User: The target is a protein-tyrosine-phosphatase from Desulfuromonadales.

Target sequence: MRHHVIDYHCHLLPGFDDGAADLDESLAMARLLVAAGMVEVHCTPHCIHGVYQHSPAQVLAAVTSLQTELEGQGIPLRLRPGMEYYLDEFFPRQLDDPLPLGETRMLLVEAPSQSDPQRLRANLLLISRKGLIPLFAHPERCRLLDEEDAGGELWGRLRQISGWHRAKSRGEGSLLTRIMNEGVLLQGNLGSFAGHYGAGVRQRALVLARAGRYHCFGSDAHNPVALQGFLAAGMQVAQSFTRQ

Starting minibinder: MMRLNMEGLSVEDKKSILRRAAHHLMDKYRGIDDDAPDEAEELWRRIENGEDFDDVAARLEALA

The predicted pose of the binder on its target:
């Protein structure tokens, strides 16, 4: 599978969420993705209780409709269905009718920035118990997964104060390491490598990429202007890591 | 499109929806647009105080 030509995370469906506002924006984004070398894109609108609530059936129908429109416009891009699930207290009900990415068993999820780590892990385990694979979106944007906070200074101080020693220093204390050991895969945002979310996020993305921790990448595109600004640079950086 | 439908909901359910919308928008704009997270955080404070939920919803929808 050629991961560098597949976008695993894109808000391409018109009018579904805070992504493409209408068909014109969807078409502009699709043309940019093709120009950058993408051959396949997963359409992943937000799923947030009370805020963005489209059913899997509605997503599937919209993907079919947009695919027909792309073909009519001569845009050679294959669309796949999916959703970006918000891992809050309402998430477990979404597992009654989940919509994984395309023909995979991966369920794309994002963590609220103020998530309780215990709730986050519980939600990820529920996905695994349903026979699905959690695909964690843009971990470089998630402060809960910051290796520096989980495995660095805090744990060093605890060892100094308590006389504590052992395997905690091997990264077992980091939330990121724990969820990956439990089978969670990571999806990196292409804009992160281009600095779209700031220098701190770019640095974290490079650390994760150099460590070989990303499973796949996506644009997380919400509009054509932003996408045009980061896509080519982001893809060039991400491609340098997929050969390692 | 963000379209927050709060008709017929209890005060606590309205707060819950508005909190999720505000939090999502704060996360969306972090590192991209400094003004939008500041406005979402101010709207968050109004949600906590139980103030004018319809105005808060309209402003969150405009930020989306």
């Amino acid at each position: 599978m050629r991961h560098h030509v597949i976008d695993y995370h894109c808000h391409l469906l018109p009018g579904f969420d805070d992504g493409a506002a209408d068909l014109d924006e969807s078409l502009a984004m699709a043309r940019l993705l093709v120009a950058a070398g993408m051959v396949e894109v997963h359409c992943t609108p937000h799923c947030i209780h009370g805020v963005y609530q489209h059913s899997p059936a509605q997503v599937l129908a919209a993907v079919t409709s947009l695919q027909t429109e792309l073909e009519g416009q001569g845009i050679p891009l294959r669309l796949r269905p999916g959703m970006e699930y918000y891992l809050d207290e309402f998430f477990p009900r979404q597992l009654d009718d989940p919509l994984p990415l395309g023909e995979t068993r991966m369920l794309l999820v994002e963590a609220p920035s103020q998530s309780d780590p215990q709730r986050l892990r519980a939600n990820l385990l529920l996905i695994s118990r349903k026979g699905l694979i959690p695909l964690f979106a843009h971990p470089e944007r998630c402060r809960l997964l910051d290796e520096e906070d989980a495995g660095g200074e805090l744990w060093g101080r605890l060892r100094q104060i308590s006389g504590w020693h052992r395997a905690k220093s091997r990264g077992e204390g980091s939330l990121l390491t724990r969820i990956m050991n439990e089978g969670v895969l990571l999806q990196g945002n292409l804009g992160s490598f281009a600095g779209h979310y700031g220098a701190g996020v770019r640095q974290r993305a490079l650390v994760l990429a150099r460590a070989g921790r990303y499973h796949c990448f996506g644009s997380d595109a919400h509009n054509p202007v932003a996408l045009q600004g980061f896509l080519a640079a982001g893809m060039q950086v991400a491609q340098s890591f997929t050969r390692q | 499109m963000m379209r927050l439908n709060m008709e017929g909901l209890s005060v606590e359910d309205k707060k819950s929806i508005l909190r999720r919308a505000a939090h999502h928008l704060m996360d969306k704009y972090r590192g991209i647009d400094d003004d939008a997270p500041d406005e979402a955080e101010e709207l968050w404070r109004r949600i906590e105080n139980g103030e004018d939920f319809d105005d808060v919803a309209a402003r969150l929808e405009a930020l989306a």

Reply: All structures and binding outcomes discussed here are computed, not measured.

User: Binder G50 and A58 have no steady contact with the target. Does G50N+A58R outperform the starting design?

Reply: Yes, it is predicted to, and it becomes the best design so far. Neither new side chain engages the target, so the contacts don't explain the gain.

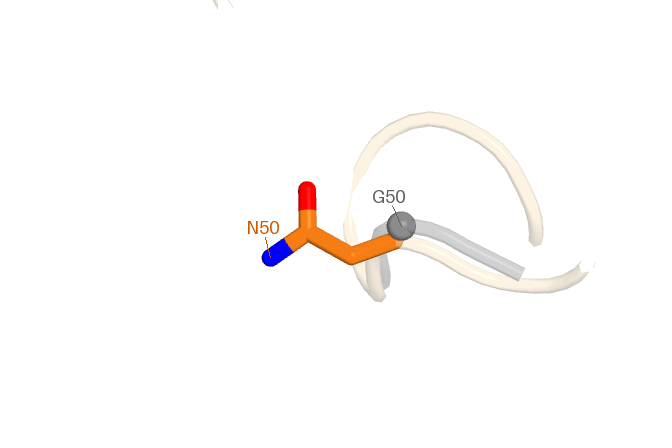
G50N, with no target residue near enough to draw; close-ups show old side chains in gray, new ones in orange and target residues in blue. Each close-up shows one of several predicted models, with close polar atoms joined by dashes; the description keeps to bonds found in a majority of the models.

User: Binder M2 rests on target V51 and Y52, and binder R3 grazes target G50 and V51. Binder H24 hydrogen-bonds to target D18 amid H46, I48 and Y52. Where does M2Y+R3F+H24F land relative to the best design so far?

Reply: Far below it in predicted binding. Y2 shifts to target H54, F3 takes over V51 and Y52, and binder M1 loses its backbone bonds to target G15 and D17. F24 keeps its neighbors but cannot hydrogen-bond to D18. Either polar loss could matter.

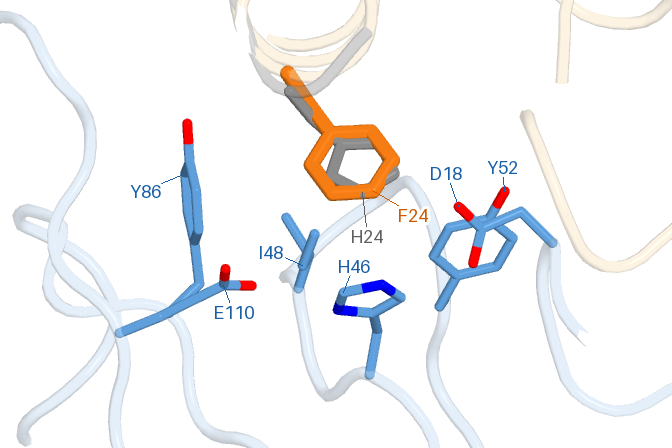
H24F, with target D18, H46, I48 and Y52.

User: Binder I17 touches target G50. Binder R20 lies along target I48, H49, Y86 and F90, bonding to the H49 backbone and forming a salt bridge with D88. Is I17M+R20Y a stronger binder, a weaker one, or no change?

Reply: Much weaker, by prediction. M17 still touches target G50. Y20 hydrogen-bonds to target E89 but gives up the H49 bond and the salt bridge, and binder D27 and R30 also lose contacts. A neutral ring probably serves this acidic spot poorly.

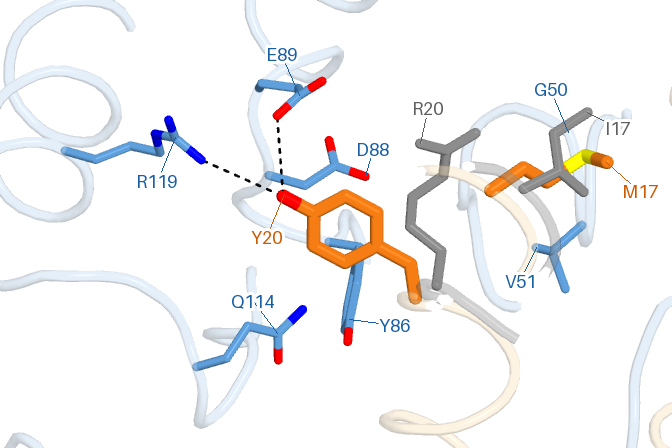
R20Y and I17M, with target G50, Y86, D88 and E89.

User: Binder A21 touches target V51, binder D27 hydrogen-bonds to target S113 and R141, and binder I32 leans on target H196 and Y197. Would A21D+D27E+I32M improve, impair or maintain binding?

Reply: It likely impairs it severely, and the modelled binder sits differently. D21 leaves V51, M32 keeps only Y197, and E27 loses S113 and approaches target E110. Repulsion between those acids may contribute, though the changed pose obscures the cause.

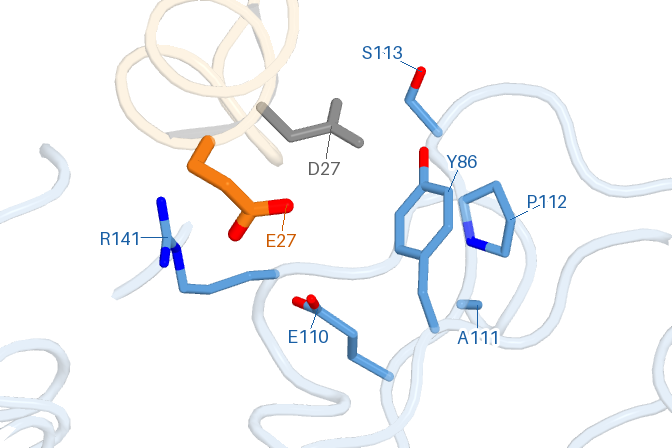
D27E, with target E110, S113 and R141.

User: Binder S16 brushes target E89 and F90, while binder D13 and D35 make no lasting contact. How would binding shift with D13Q+S16G+D35A?

Reply: It is predicted to weaken. None of the new residues holds the target, and binder R20 no longer rests against target H49. Glycine may loosen the helix carrying R20, but its effect isn't isolated.

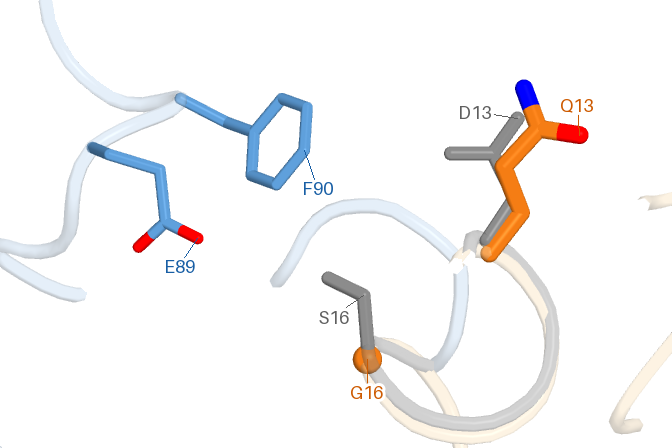
S16G and D13Q, with target E89 and F90.

User: Binder L4 touches target V51, binder R20 bonds to target H49 and D88, and binder K28 forms a salt bridge with target D18. Does L4I+R20L+K28V beat the best design so far?

Reply: No, its predicted binding is far worse. I4 only grazes target G50, L20 keeps nonpolar contact without the polar bonds, and V28 hardly reaches D18. Binder D27 and R30 lose their backbone bonds to target R141. New backbone bonds from binder R3 and N5 apparently cannot make up for losing both salt bridges.

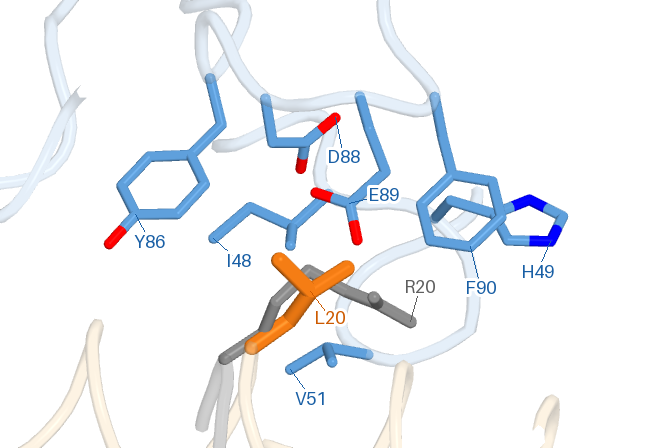
R20L, with target I48, H49, Y86, D88 and F90.

User: Binder R3 skims target G50 and V51, and binder K28 pairs with target D18. Where does R3K+K28V land?

Reply: Below the best design so far, as modelled. K3 behaves like the arginine. V28 bonds to target R141 through its backbone but has no charge to offer D18, which is the likelier cause. Binder R20 also loses some contact with target H49.

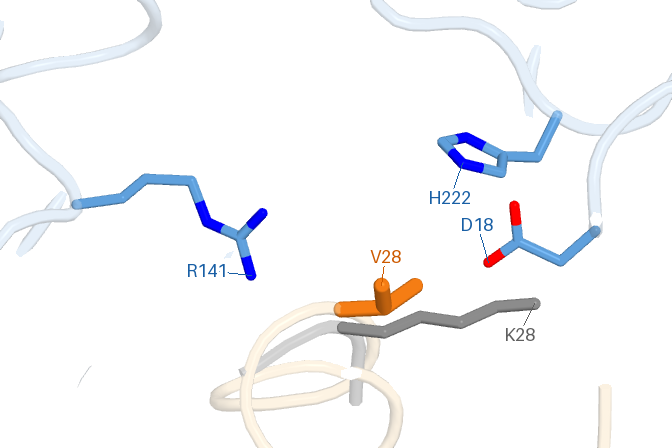
K28V, with target D18, R141 and H222.

User: Binder I32 sits against target H196 and Y197, while binder W44 and I47 have no steady contact. Is I32V+W44Y+I47V stronger, weaker or unchanged?

Reply: Stronger in the prediction, so this mutant is now the best design so far. V32 keeps both partners, and Y44 and V47 stay off the target. Valine seems large enough here, but the contacts don't show which mutation helps.

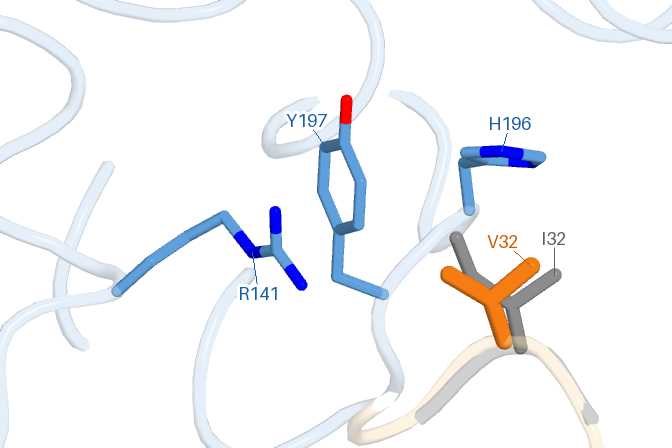
I32V, with target R141, H196 and Y197.

User: Binder S16 lightly touches target F90. Binder D27 bonds to the side chain and backbone of target S113, and to R141. Does S16R+D27W improve, impair or maintain binding?

Reply: The computed result is a large impairment. R16 only skims target E89 and F90. W27 keeps most contacts but loses the S113 backbone bond, and binder R30 loses its backbone bond to R141. As with glutamate, a larger residue at 27 may fit poorly.

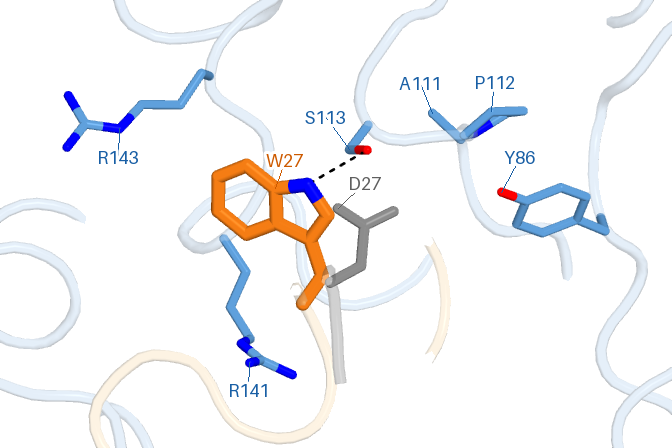
D27W, with target P112, S113, R141 and R143.

User: Binder G31 just reaches target H196, Y197 and G198, and binder V32 rests on H196 and Y197. What would G31M+V32I do to binding?

Reply: It is expected to weaken sharply. M31 settles on Y197, I32 retains only a faint touch on H196, and binder R30 loses its backbone bond to target R141. Isoleucine made both contacts in earlier designs, so I suspect that replacing the flexible glycine distorts this loop.

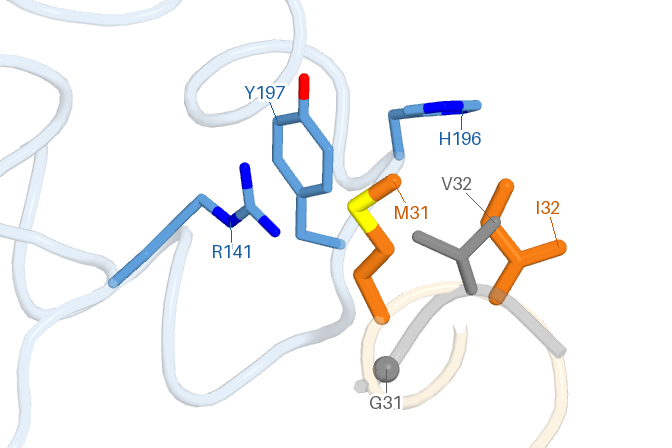
G31M and V32I, with target R141, H196 and Y197.

User: Binder M2 lies on target V51 and Y52, binder S16 brushes target F90, and binder A21 meets target V51. Does M2I+S16T+A21S outperform the best design so far?

Reply: No, it is predicted to underperform. T16 presses closer to F90 and S21 keeps V51, but I2 trades V51 for target D17. Binder M1 loses its backbone bonds to target G15 and D17, as it did in the M2Y mutant, so M2 may help position the binder's N-terminus.

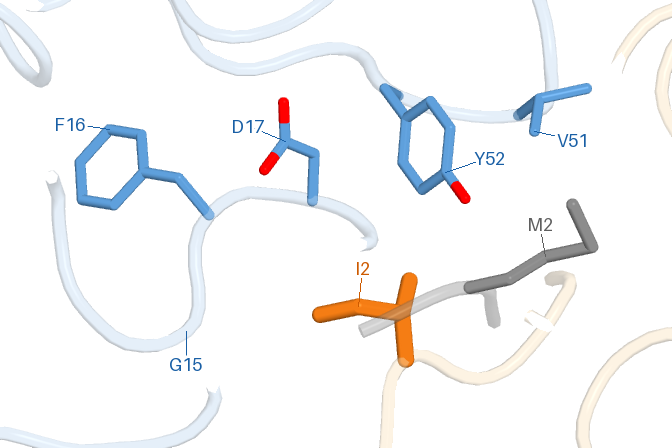
M2I, with target G15, D17, V51 and Y52.

User: Binder A21 contacts target V51. Binder R30 lies against target R143 and bonds through its backbone to target R141. Where does A21S+R30V fall?

Reply: Below the best design so far in predicted binding. S21 only grazes V51, and V30 keeps the backbone bond but loses R143. A polar side chain may suit V51 less well, or valine may be too short to reach R143.

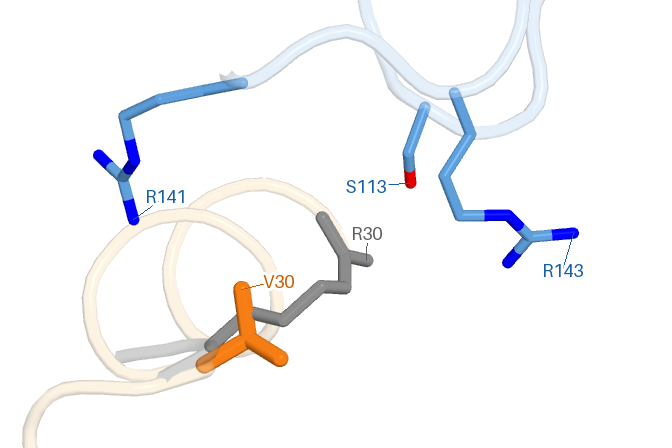
R30V, with target S113, R141 and R143.

User: Binder M1 makes backbone bonds to target G15 and D17, and binder D13 has no steady partner. Is M1G+D13Q stronger, weaker or unchanged?

Reply: About unchanged by prediction, and it isn't carried forward. G1 keeps the D17 bond but not the one to G15, and Q13 stays free. Glycine can still offer a backbone, which may explain the tolerance.

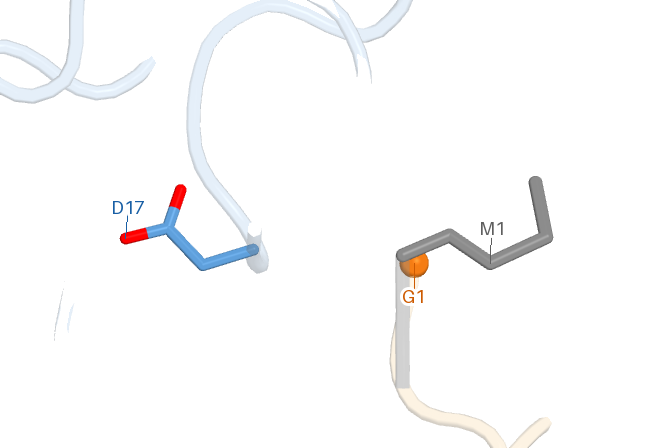
M1G, with target D17.

User: Neither binder M6 nor P37 holds onto the target. Would M6L+P37Q improve, impair or maintain binding?

Reply: It is predicted to improve it, making this the best design so far. L6 and Q37 also lack steady target contacts. Removing a proline might steady the binder's second helix, but the interface offers no explanation.

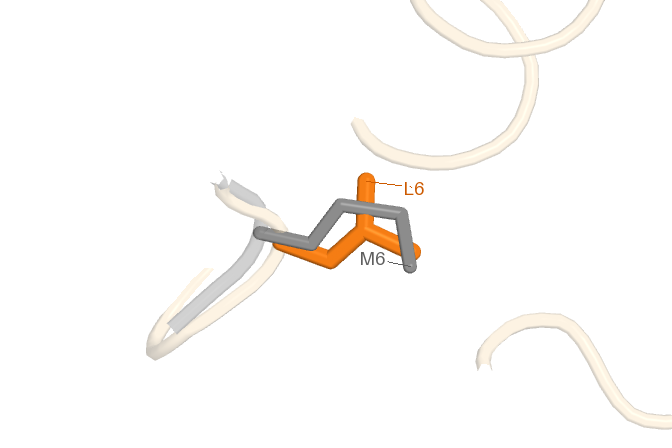
M6L, with no target residue near enough to draw.

User: Binder R20 bonds to target H49 and D88, and binder H24 bonds to target D18 beside H46, I48 and Y52. How would binding shift with R20K+H24E?

Reply: It would probably weaken greatly, and the prediction finds no reliable placement for the binder, so new contacts can't be described. Lysine keeps the charge without arginine's broad hydrogen-bonding group, and glutamate could repel D18. Either might be responsible.

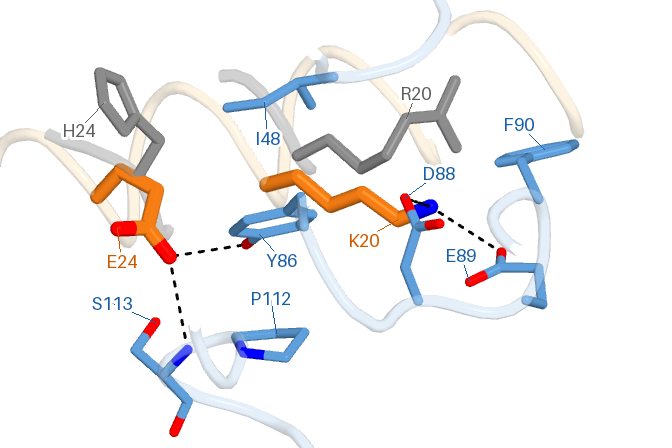
R20K and H24E, with target I48, Y86, D88 and F90.

User: Binder E41, R45 and L60 make no lasting target contact. Does E41R+R45Q+L60F outperform the best design so far?

Reply: No, they are predicted to perform alike, and these mutations aren't kept. The new residues stay off the target too. Binder H24 gains a hydrogen bond to target Y52 while binder A21 loses target V51, changes that may offset each other.

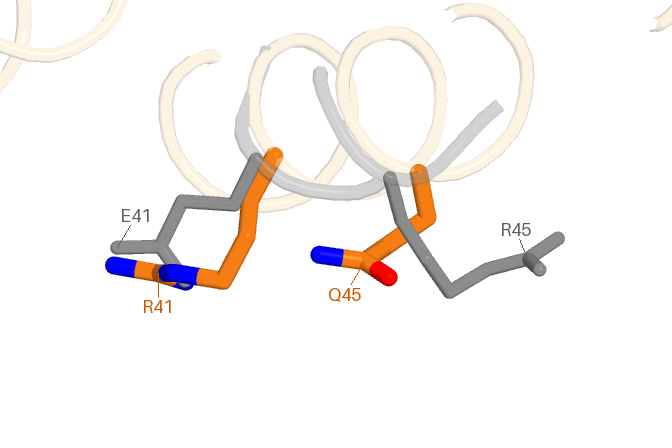
E41R and R45Q, with no target residue near enough to draw.

User: Binder S16 skims target E89 and F90, and binder H24 nestles among target H46, I48 and Y52 while bonding to D18. Where does S16A+H24A land?

Reply: Below the best design so far, as computed. A16 loses its light contacts, and A24 only brushes target I48 and Y86. Alanine neither fills the site nor bonds to D18, which probably accounts for much of the drop.

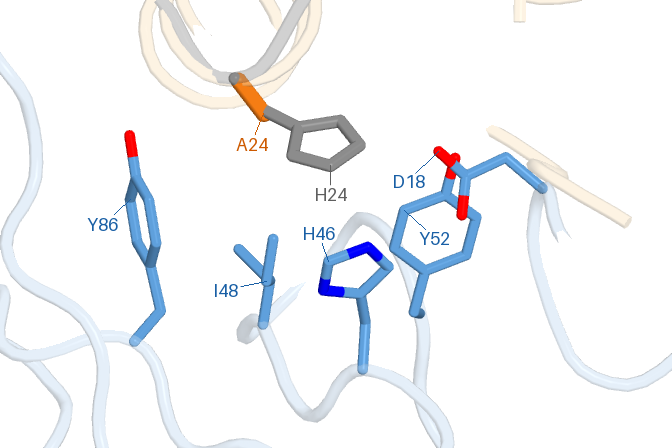
H24A, with target D18, H46, I48 and Y52.

User: Which design is best overall, and what does this target want from a binder?

Reply: The best carries M6L+I32V+P37Q+W44Y+I47V+G50N+A58R. It is predicted to bind far better than the start, with a confidently modelled interface.

Final sequence: MMRLNLEGLSVEDKKSILRRAAHHLMDKYRGVDDDAQDEAEELYRRVENNEDFDDVARRLEALA

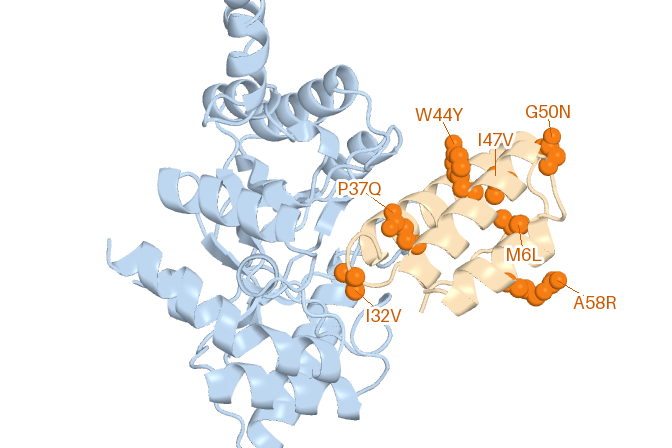
The whole final complex, with the target in pale blue, the binder in pale orange and side chains that differ from the start as orange spheres.

Of those changed positions, only 32 touches the target, so the contacts leave the gain largely unexplained. Mutations always came in groups, making each position's preference an inference.

The predictions favor keeping the polar residues of the binder's first helix: arginine at 20 for target D88 and the H49 backbone, histidine at 24 for target D18 and the site lined by H46, I48 and Y52, a short aspartate at 27 for target S113, and lysine at 28 for D18. On one flank, they favor nonpolar binder M2, L4 and A21 against target V51, with the backbone at position 1 reaching target D17. On the other, they favor binder R30 beside target R141 and R143, glycine at 31, and a compact nonpolar residue such as V32 against target H196 and Y197.

They disfavor replacing the charged or hydrogen-bonding anchors with nonpolar side chains, adding bulk at 27 or 31, and bringing acids close to target D18 or E110.